# A minibinder for glycinamide ribonucleotide synthetase

A tyrosine in a loop near the target's N-terminus lies against two strands of the binder at once. Beside it runs a target strand whose backbone is open to pairing. The target is glycinamide ribonucleotide synthetase from Gammaproteobacteria, an enzyme of purine biosynthesis, and the binder is a 63-residue miniprotein. All structures and effects on binding described here come from computation, with no laboratory measurement behind them.

Target sequence: MPVQDYNLDRLDSENQDYCCTIVLAAKGYPESYKKDFFIDLSSIRENENVKIFHSGTSMHNSKIKAIGGRILSVNVYSKNKKEAVTKAYNTIKAIRCYEDEEFSVENNDYVFYREDIGQ

Starting binder: MRLEMEAGNKELTLELENAEEMIPLGMIREKNRYYVDVDADGKIYEAVFDAKDGSYIEVKRIQ

Co-folded model of the target and the binder:
């Protein structure tokens, strides 16, 4: 039986009743999808309640390059379900994608995430 | 097919016998439950697990 292995949430946040995790994937995964484009996370402020967990990424000249179909997940913890969901979507919407490492050609159509997690 | 996932240092395992591919899309943890949205061959399921030990509870198609 084939086994697929995914890390959805690596924190055991005992003090937060809610967590929202949204997976960012290359559009078209698992079939045909774009590889070797760049991810800009500079607008995201990670803290104890907002975490980015990488999957199919690597570092290239201090820039994040998407190299796999499952790119990363956004994980937000809160005492309130609506807050966790809202902040998770605000966080993932702040991710920018570029064709080049100089960030001169933006193309956010390279990626996909579900817009209905928590609904 | 068997999909193995990890959340909160617990192993979550979903088996759908007739599925050829399963991809987790996201998750909500609500107190003592994990609610994982999974794409299995183009169909969207919600799989529910106990958050304390990761044990499977149920799955249902939602799209």
């Amino acid at each position: 039986m084939p086994v697929q292995d995914y890390n959805l949430d690596r924190l055991d946040s005992e003090n937060q009743d809610y967590c929202c995790t949204i997976v960012l994937a290359a559009k078209g995964y698992p079939e045909s999808y774009k590889k070797d484009f760049f991810i800009d996370l500079s607008s995201i402020r990670e803290n104890e309640n907002v975490k980015i967990f990488h999957s199919g990424t690597s570092m290239h000249n201090s820039k994040i390059k998407a190299i796999g179909g499952r790119i990363l997940s956004v994980n937000v913890y809160s005492k309130n379900k609506k807050e966790a969901v809202t902040k998770a979507y605000n966080t993932i919407k702040a991710i920018r994608c570029y064709e080049d490492e100089e960030f001169s050609v933006e193309n956010n159509d390279y990626v996909f995430y579900r817009e209905d997690i928590g609904q | 097919m068997r999909l193995e996932m990890e959340a909160g240092n617990k192993e979550l395992t979903l088996e759908l016998e007739n599925a050829e591919e399963m991809i987790p899309l996201g998750m909500i943890r609500e107190k003592n439950r994990y609610y994982v949205d999974v794409d299995a061959d183009g169909k969207i399921y919600e799989a529910v697990f106990d958050a304390k030990d990761g044990s499977y509870i149920e799955v249902k198609r939602i799209q």

The binder's first strand pairs with the target loop around Y6, while its third strand pairs with target C19, T21 and V23. Each step makes one change to the best design so far and is judged against that design.

## The third strand and nearby side chains

Step 1 is E21→T, in a binder loop where the glutamate rests against target P30. The variant is predicted to be on par with the starting design, which is retained. Threonine makes the same contact, suggesting that neither the length nor the charge of glutamate is needed here.

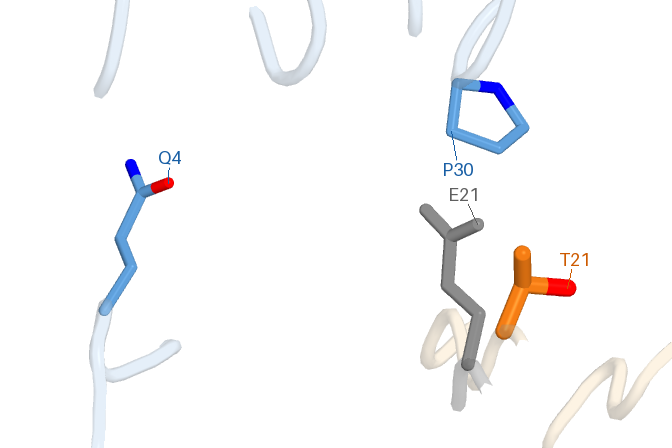
E21→T near target Q4 and P30, with the old side chain in gray, the new one in orange and target residues in blue. Each close-up shows one of several predicted models, with close polar atoms joined by dashes; the text follows the consensus of the predictions, so the two can differ.

Step 2 is L25→Y. This third-strand leucine forms a backbone hydrogen bond with target V23 and lies against target R114. By the model's reckoning, the variant binds about as well as the starting design, and leucine stays. Tyrosine keeps those contacts, hydrogen-bonds to R114 and reaches target I117. There is evidently room for a ring, but the additions bring no clear return.

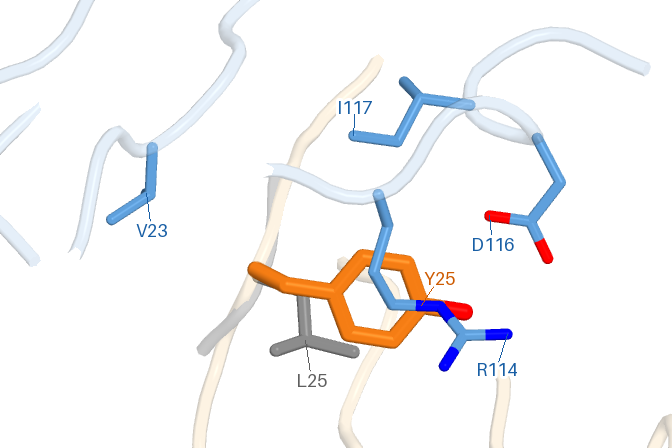
L25→Y with target V23, R114, D116 and I117.

Step 3 is G26→H, at a glycine in the same strand that only grazes target T21, I22, V23 and I117. The change greatly weakens the predicted association and is discarded. Histidine meets target C20, but binder I28 loses its hold on target I117 and G118. Glycine probably lets the two proteins approach more closely than a bulky ring allows.

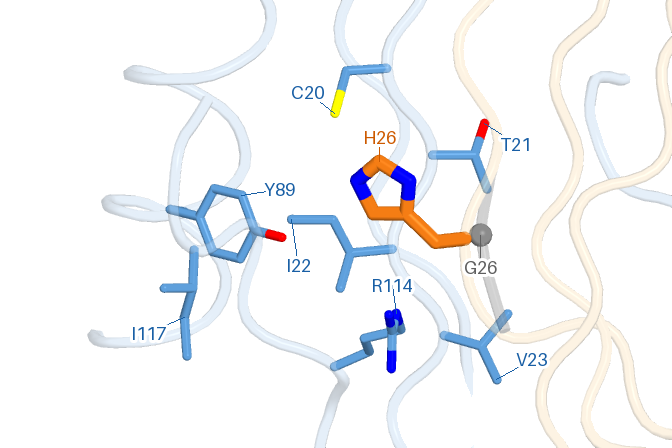
G26→H among target C20, T21, I22, V23 and I117.

Step 4 is Q63→R. The binder's C-terminal glutamine hydrogen-bonds to target R114 and D116. The computed consequence is weaker binding, so glutamine remains. Arginine forms a salt bridge with D116 but also brings positive charge close to R114. A neutral amide, able to both donate and accept hydrogen bonds, seems better suited to this oppositely charged pair.

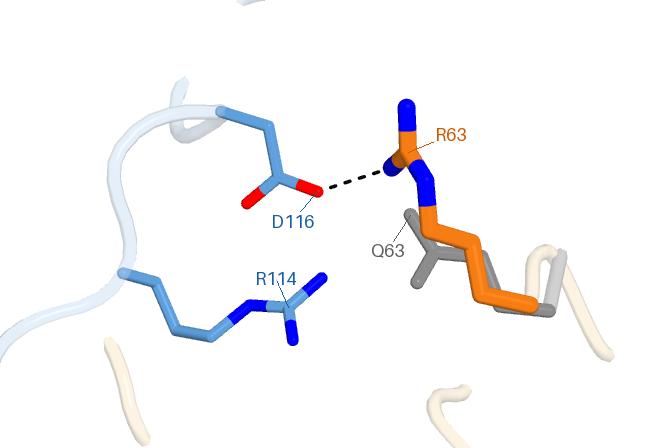
Q63→R beside target R114 and D116.

Step 5 is V36→W, in the binder's fourth strand, where valine touches target L8. On this prediction, the change makes binding weaker, and it is dropped. Tryptophan contacts target V23 instead, while binder L3, M5 and E6 each lose an interaction with target Y6 or L8. The large ring probably crowds the space where the target loop meets the first strand.

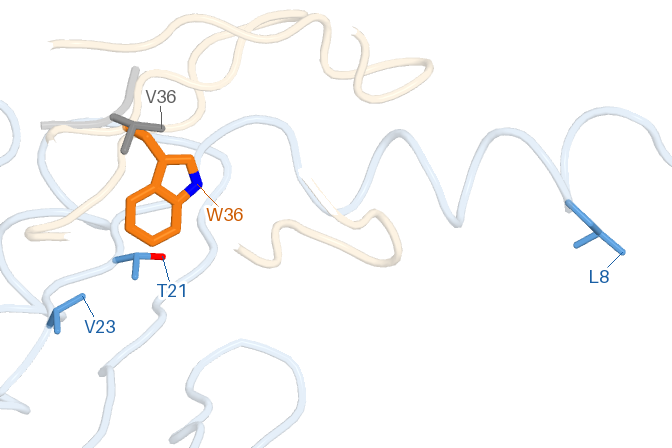
V36→W with target L8, T21 and V23.

## The first strand and the contacts near target C19

Step 6 is L3→E, replacing a first-strand leucine that lies against target Q4 and Y6. The change impairs modelled binding and is set aside. The binder shifts, leaving the glutamate only brushing target R70. Binder M5 loses target L8, and binder E6 loses its backbone bonds to target Y6 and L8. A carboxylate is probably a poor substitute for a nonpolar surface against the tyrosine.

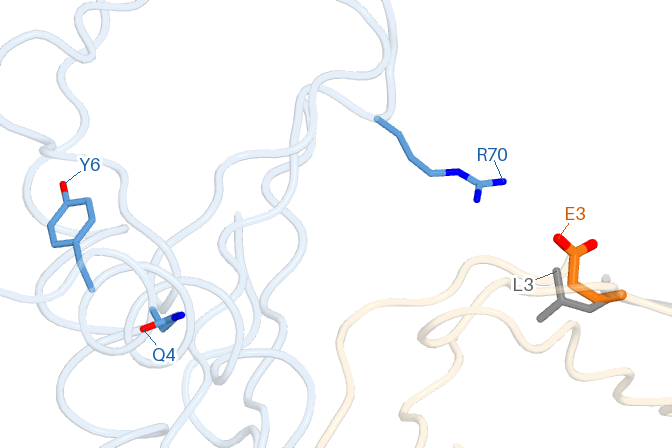
L3→E near target Q4, Y6 and R70.

Step 7 is R29→E. This third-strand arginine pairs with and leans on target C19, and its side chain hydrogen-bonds to the backbone of target Q16. The variant is predicted to be a much poorer binder, so arginine stays. Glutamate preserves the C19 contacts but cannot donate the bond to Q16, and binder I28 loses target I117. Negative charge may also be unwelcome in this acidic part of the target.

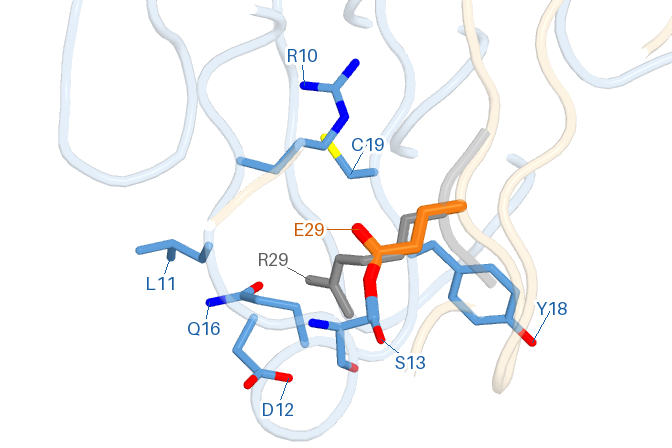
R29→E with target D12, S13, Q16 and C19.

Step 8 is M5→A, shortening a first-strand side chain that covers target Y6 and L8. By the model's reckoning, this is a weaker binder, and methionine is kept. Alanine still touches Y6 but falls short of L8. The lost hydrophobic contact is the likely cost.

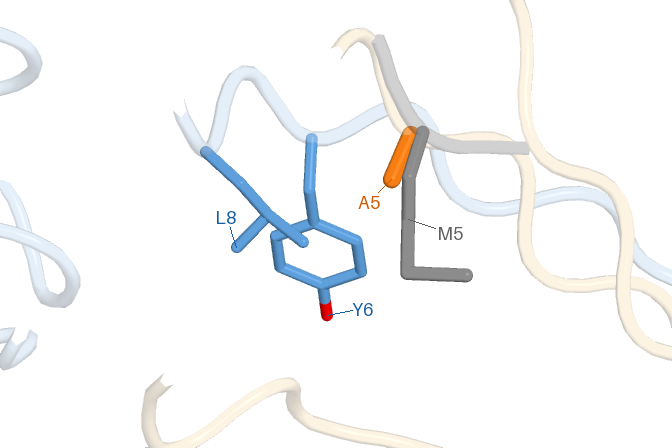
M5→A beside target Y6 and L8.

Step 9 is G8→K, in the loop after the binder's first strand, where glycine makes a backbone hydrogen bond with target D9. The change weakens the predicted association and is not adopted. Lysine keeps that bond and reaches target D12, and binder E6 gains contact with target N7. These contacts do not explain the decline. The loop may need a backbone shape that glycine adopts more easily than other residues.

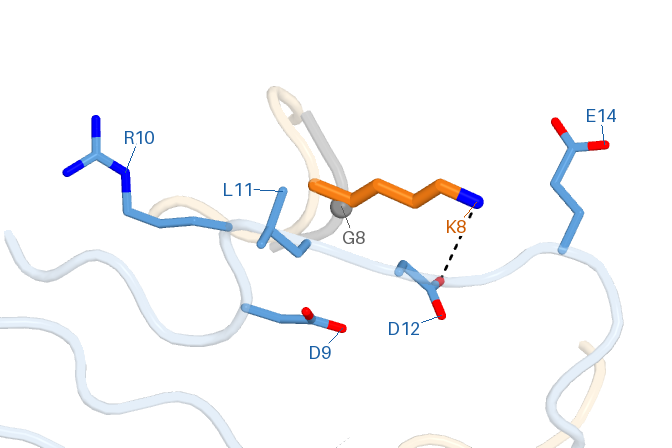
G8→K near target D9, D12 and E14.

Step 10 is R29→T, at the arginine that contacts target C19 and the backbone of Q16. The computed consequence is much weaker binding, and arginine again stays. Threonine holds C19 and adds a hydrogen bond to its backbone, but the link to Q16 is gone. Binder G8, I28 and K31 also lose interactions with target D9, I117 and D17, respectively. Since a neutral replacement fares badly too, repulsion cannot be the whole story, and arginine's reach and donor groups probably matter.

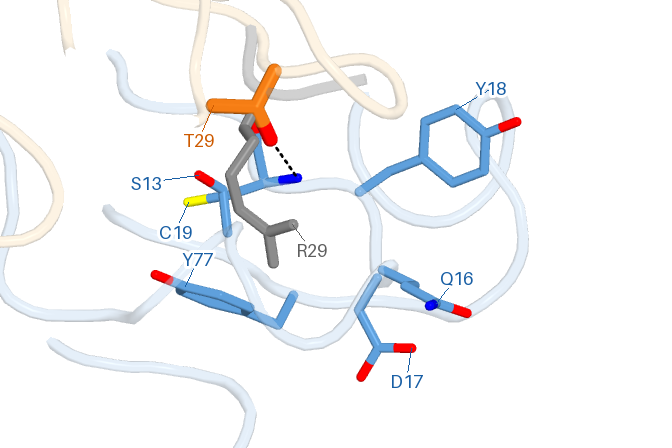
R29→T with target Q16, D17, Y18 and C19.

Step 11 is R2→I, near the start of the first strand, where arginine forms backbone hydrogen bonds with target P2 and Q4. On this prediction, binding becomes weaker, and the change is discarded. Isoleucine makes no lasting contact with the target. The lost bonds belong to the backbone, so the side chain presumably acts indirectly, by influencing how the strand end lies.

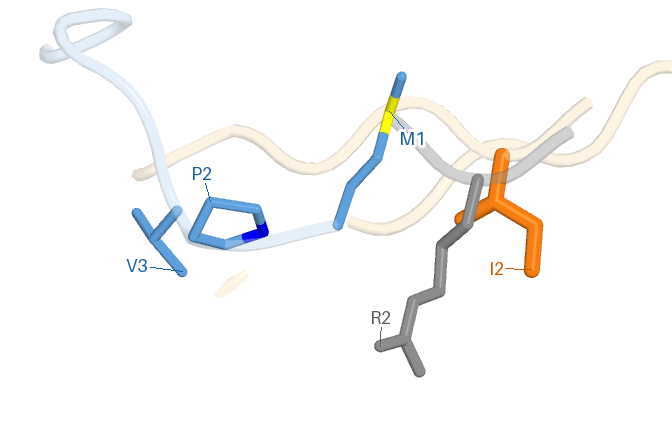
R2→I near target M1, P2 and V3.

Step 12 is G8→L, at the loop glycine bonded to target D9. Modelled binding suffers, and the starting design stands. Leucine finds no stable partner, and the binder shifts so that its M1 meets target L8 and D9. Binder M5 loses L8, and binder E6 loses its backbone pairing with target Y6 and L8. With both lysine and leucine disfavored, a need for glycine's flexibility becomes more plausible.

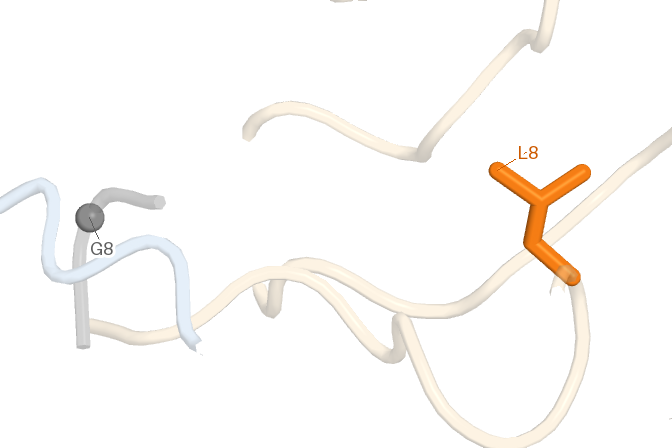
G8→L with the old binder laid onto the new pose, where no target residue is close enough to be drawn.

## The loop beside target D17 and the paired strands

Step 13 is K31→P, in the loop after the binder's third strand. Lysine touches target D17 and forms a backbone hydrogen bond with it. The variant is predicted to be a better binder and becomes the best design so far. Proline gives up that bond but rests against both D17 and target Y18. Binder L25 gains target F112, while binder R29 gains target S13 and a bond to the D17 backbone. The rigid ring may hold the loop in a shape that seats the strand better.

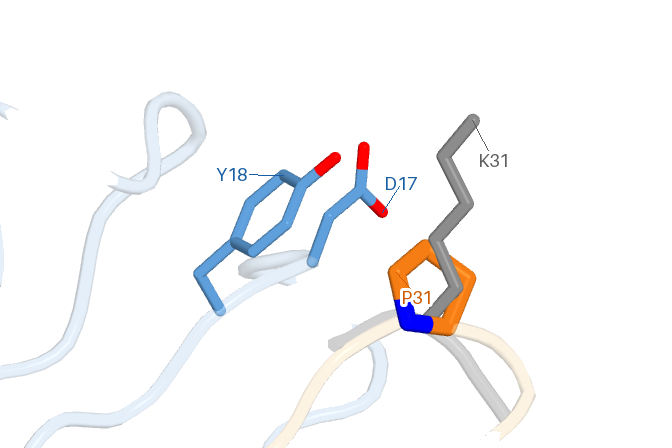
K31→P beside target D17 and Y18.

Step 14 is E6→H, made with P31 in place. This first-strand glutamate pairs through its backbone with target Y6 and L8 and touches target N7. By the model's reckoning, the variant is a far weaker binder, and it is dropped. No reliable bound arrangement emerges, so there are no new contacts to interpret. Histidine may disturb the strand pairing, but the cause is uncertain.

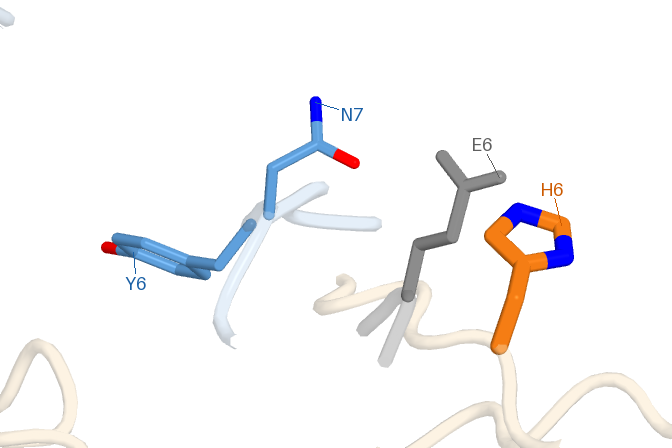
E6→H laid onto the earlier design's pose, with target Y6 and N7.

Step 15 is E21→H, at the loop glutamate beside target P30. The predicted association is essentially unaltered, and glutamate is retained. Histidine also rests on P30, although binder R29 loses its contact with target S13. Three quite different side chains behave alike here, which suggests an undemanding position at the rim.

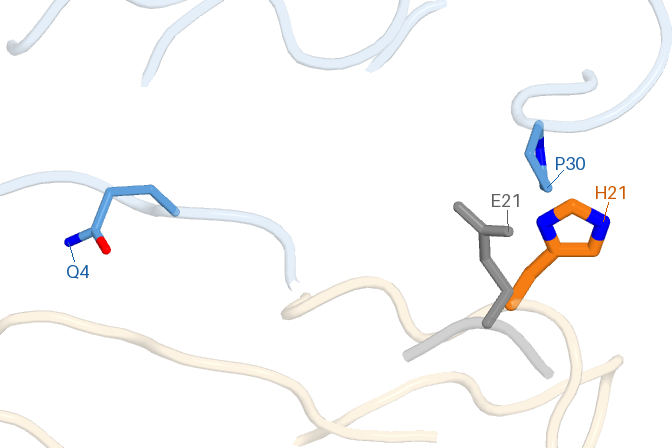
E21→H near target Q4 and P30.

Step 16 is L25→D. The leucine pairs with target V23 and now lies against both target F112 and R114. The computed consequence is a large loss of binding, so leucine stays. The variant cannot be placed on the target with confidence. Although R114 might seem to invite an acid, aspartate probably pays too much to shed water beside F112, and it is generally poor at forming strands.

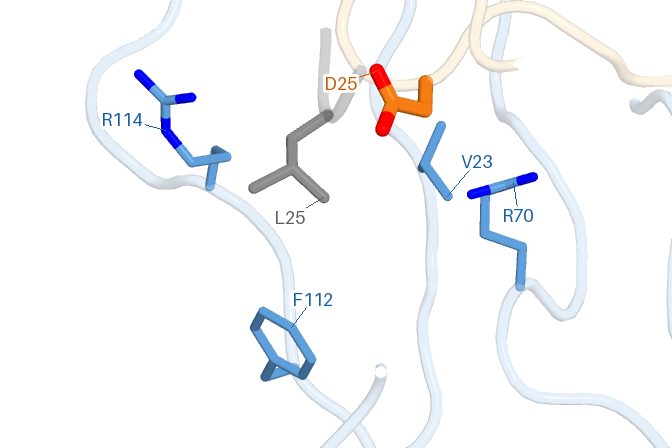
L25→D with target V23, R70, F112 and R114.

Step 17 is L25→M, at the same leucine against target V23, F112 and R114. On this prediction, binding is about the same, and the change is not carried forward. Methionine reproduces the leucine's contacts, though binder R29 loses target S13 and its bond to the target D17 backbone. Taken with tyrosine and aspartate, this points to a need for a sizeable, largely nonpolar side chain of no particular shape.

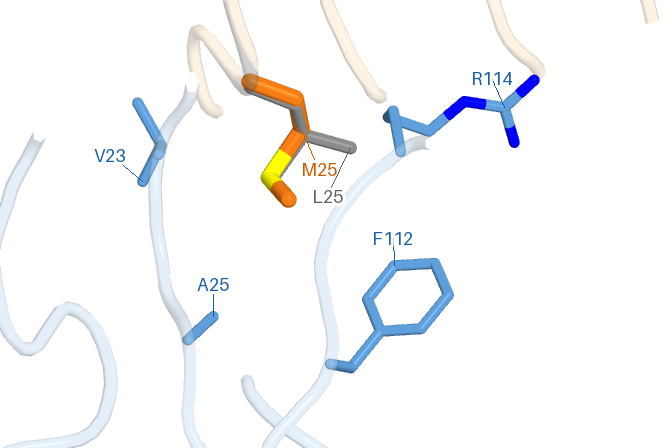
L25→M with target V23, F112 and R114.

Step 18 is P31→F, replacing the proline that rests on target D17 and Y18. The change severely impairs modelled binding, and proline is kept. Phenylalanine touches both residues and restores the backbone bond to D17. However, binder L25 loses target F112, binder R29 loses its bond to D17, and binder Q63 loses its bond to target R114. Proline's advantage therefore seems to lie in shaping the backbone more than in offering a nonpolar surface.

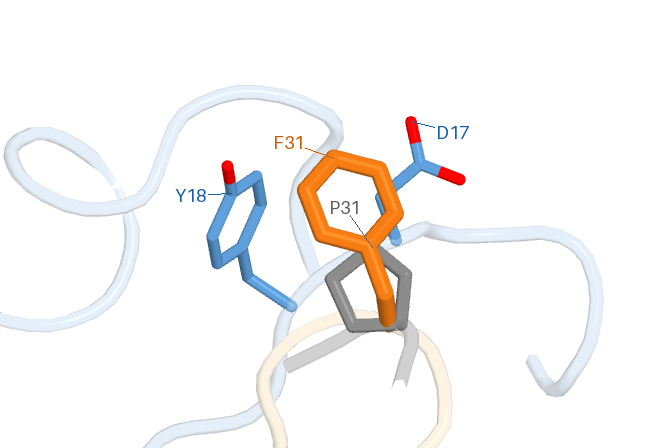
P31→F beside target D17 and Y18.

Step 19 is I28→M, in the third strand, where isoleucine contacts target C20, I117 and G118. The variant is predicted to be a better binder and is adopted. Methionine gives up I117, keeps C20 and G118, and extends to target Y18, C19, K81 and V85. Binder E30 now lies against K81 and binder D37 forms a salt bridge with target R114, although binder R29 loses its packing against target S13 and its bond to target D17. The longer, unbranched chain probably fills the space between the target's strand and helix more fully.

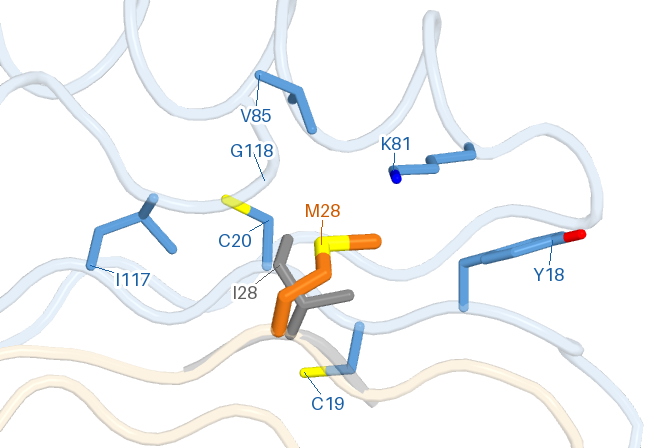
I28→M among target Y18, C19, C20, K81, V85, I117 and G118.

## What the target asks of a binder

The best design overall carries K31→P and I28→M. It is predicted to bind far better than the starting design, and its interface is modelled with confidence.

Final binder: MRLEMEAGNKELTLELENAEEMIPLGMMREPNRYYVDVDADGKIYEAVFDAKDGSYIEVKRIQ

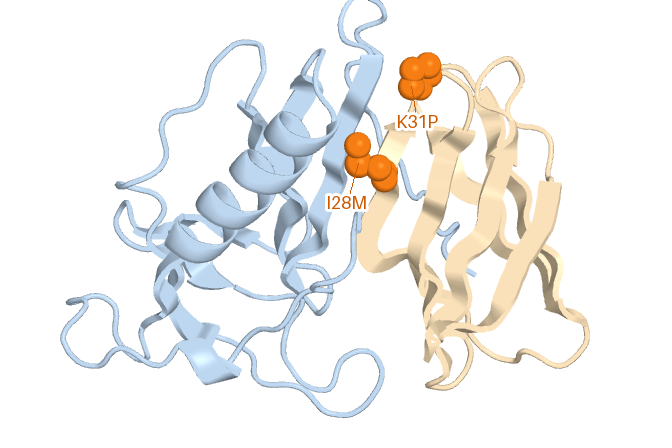
The final complex, with the target in pale blue, the binder in pale orange and the side chains that differ from the start as orange spheres.

The predictions favor a binder that pairs backbone to backbone in two places: along target C19 to V23, and along target Y6 to D9. On the third strand, they favor a sizeable, largely nonpolar residue at position 25, glycine at 26 and a flexible methionine at 28 reaching toward target V85. Position 29 does best with arginine, which in the final model bonds to the backbone of target S13 and Q16 and forms salt bridges with target D9 and D12. Proline is the preferred residue at 31.

Around target Y6 and L8, the predictions favor the binder's nonpolar L3 and M5, backed by a compact V36. They also favor keeping binder R2, E6 and G8, though the reasons are less clear. Neutral Q63 suits the charged patch around target R114, and binder position 21 tolerates variety.

The changes to avoid, on these predictions, are added bulk at binder positions 8, 26 and 36, acids at 3, 25 and 29, shorter side chains at 5 and 29, phenylalanine at 31 and positive charge at 63. A new local contact is no guarantee of better predicted binding, especially when contacts elsewhere are lost.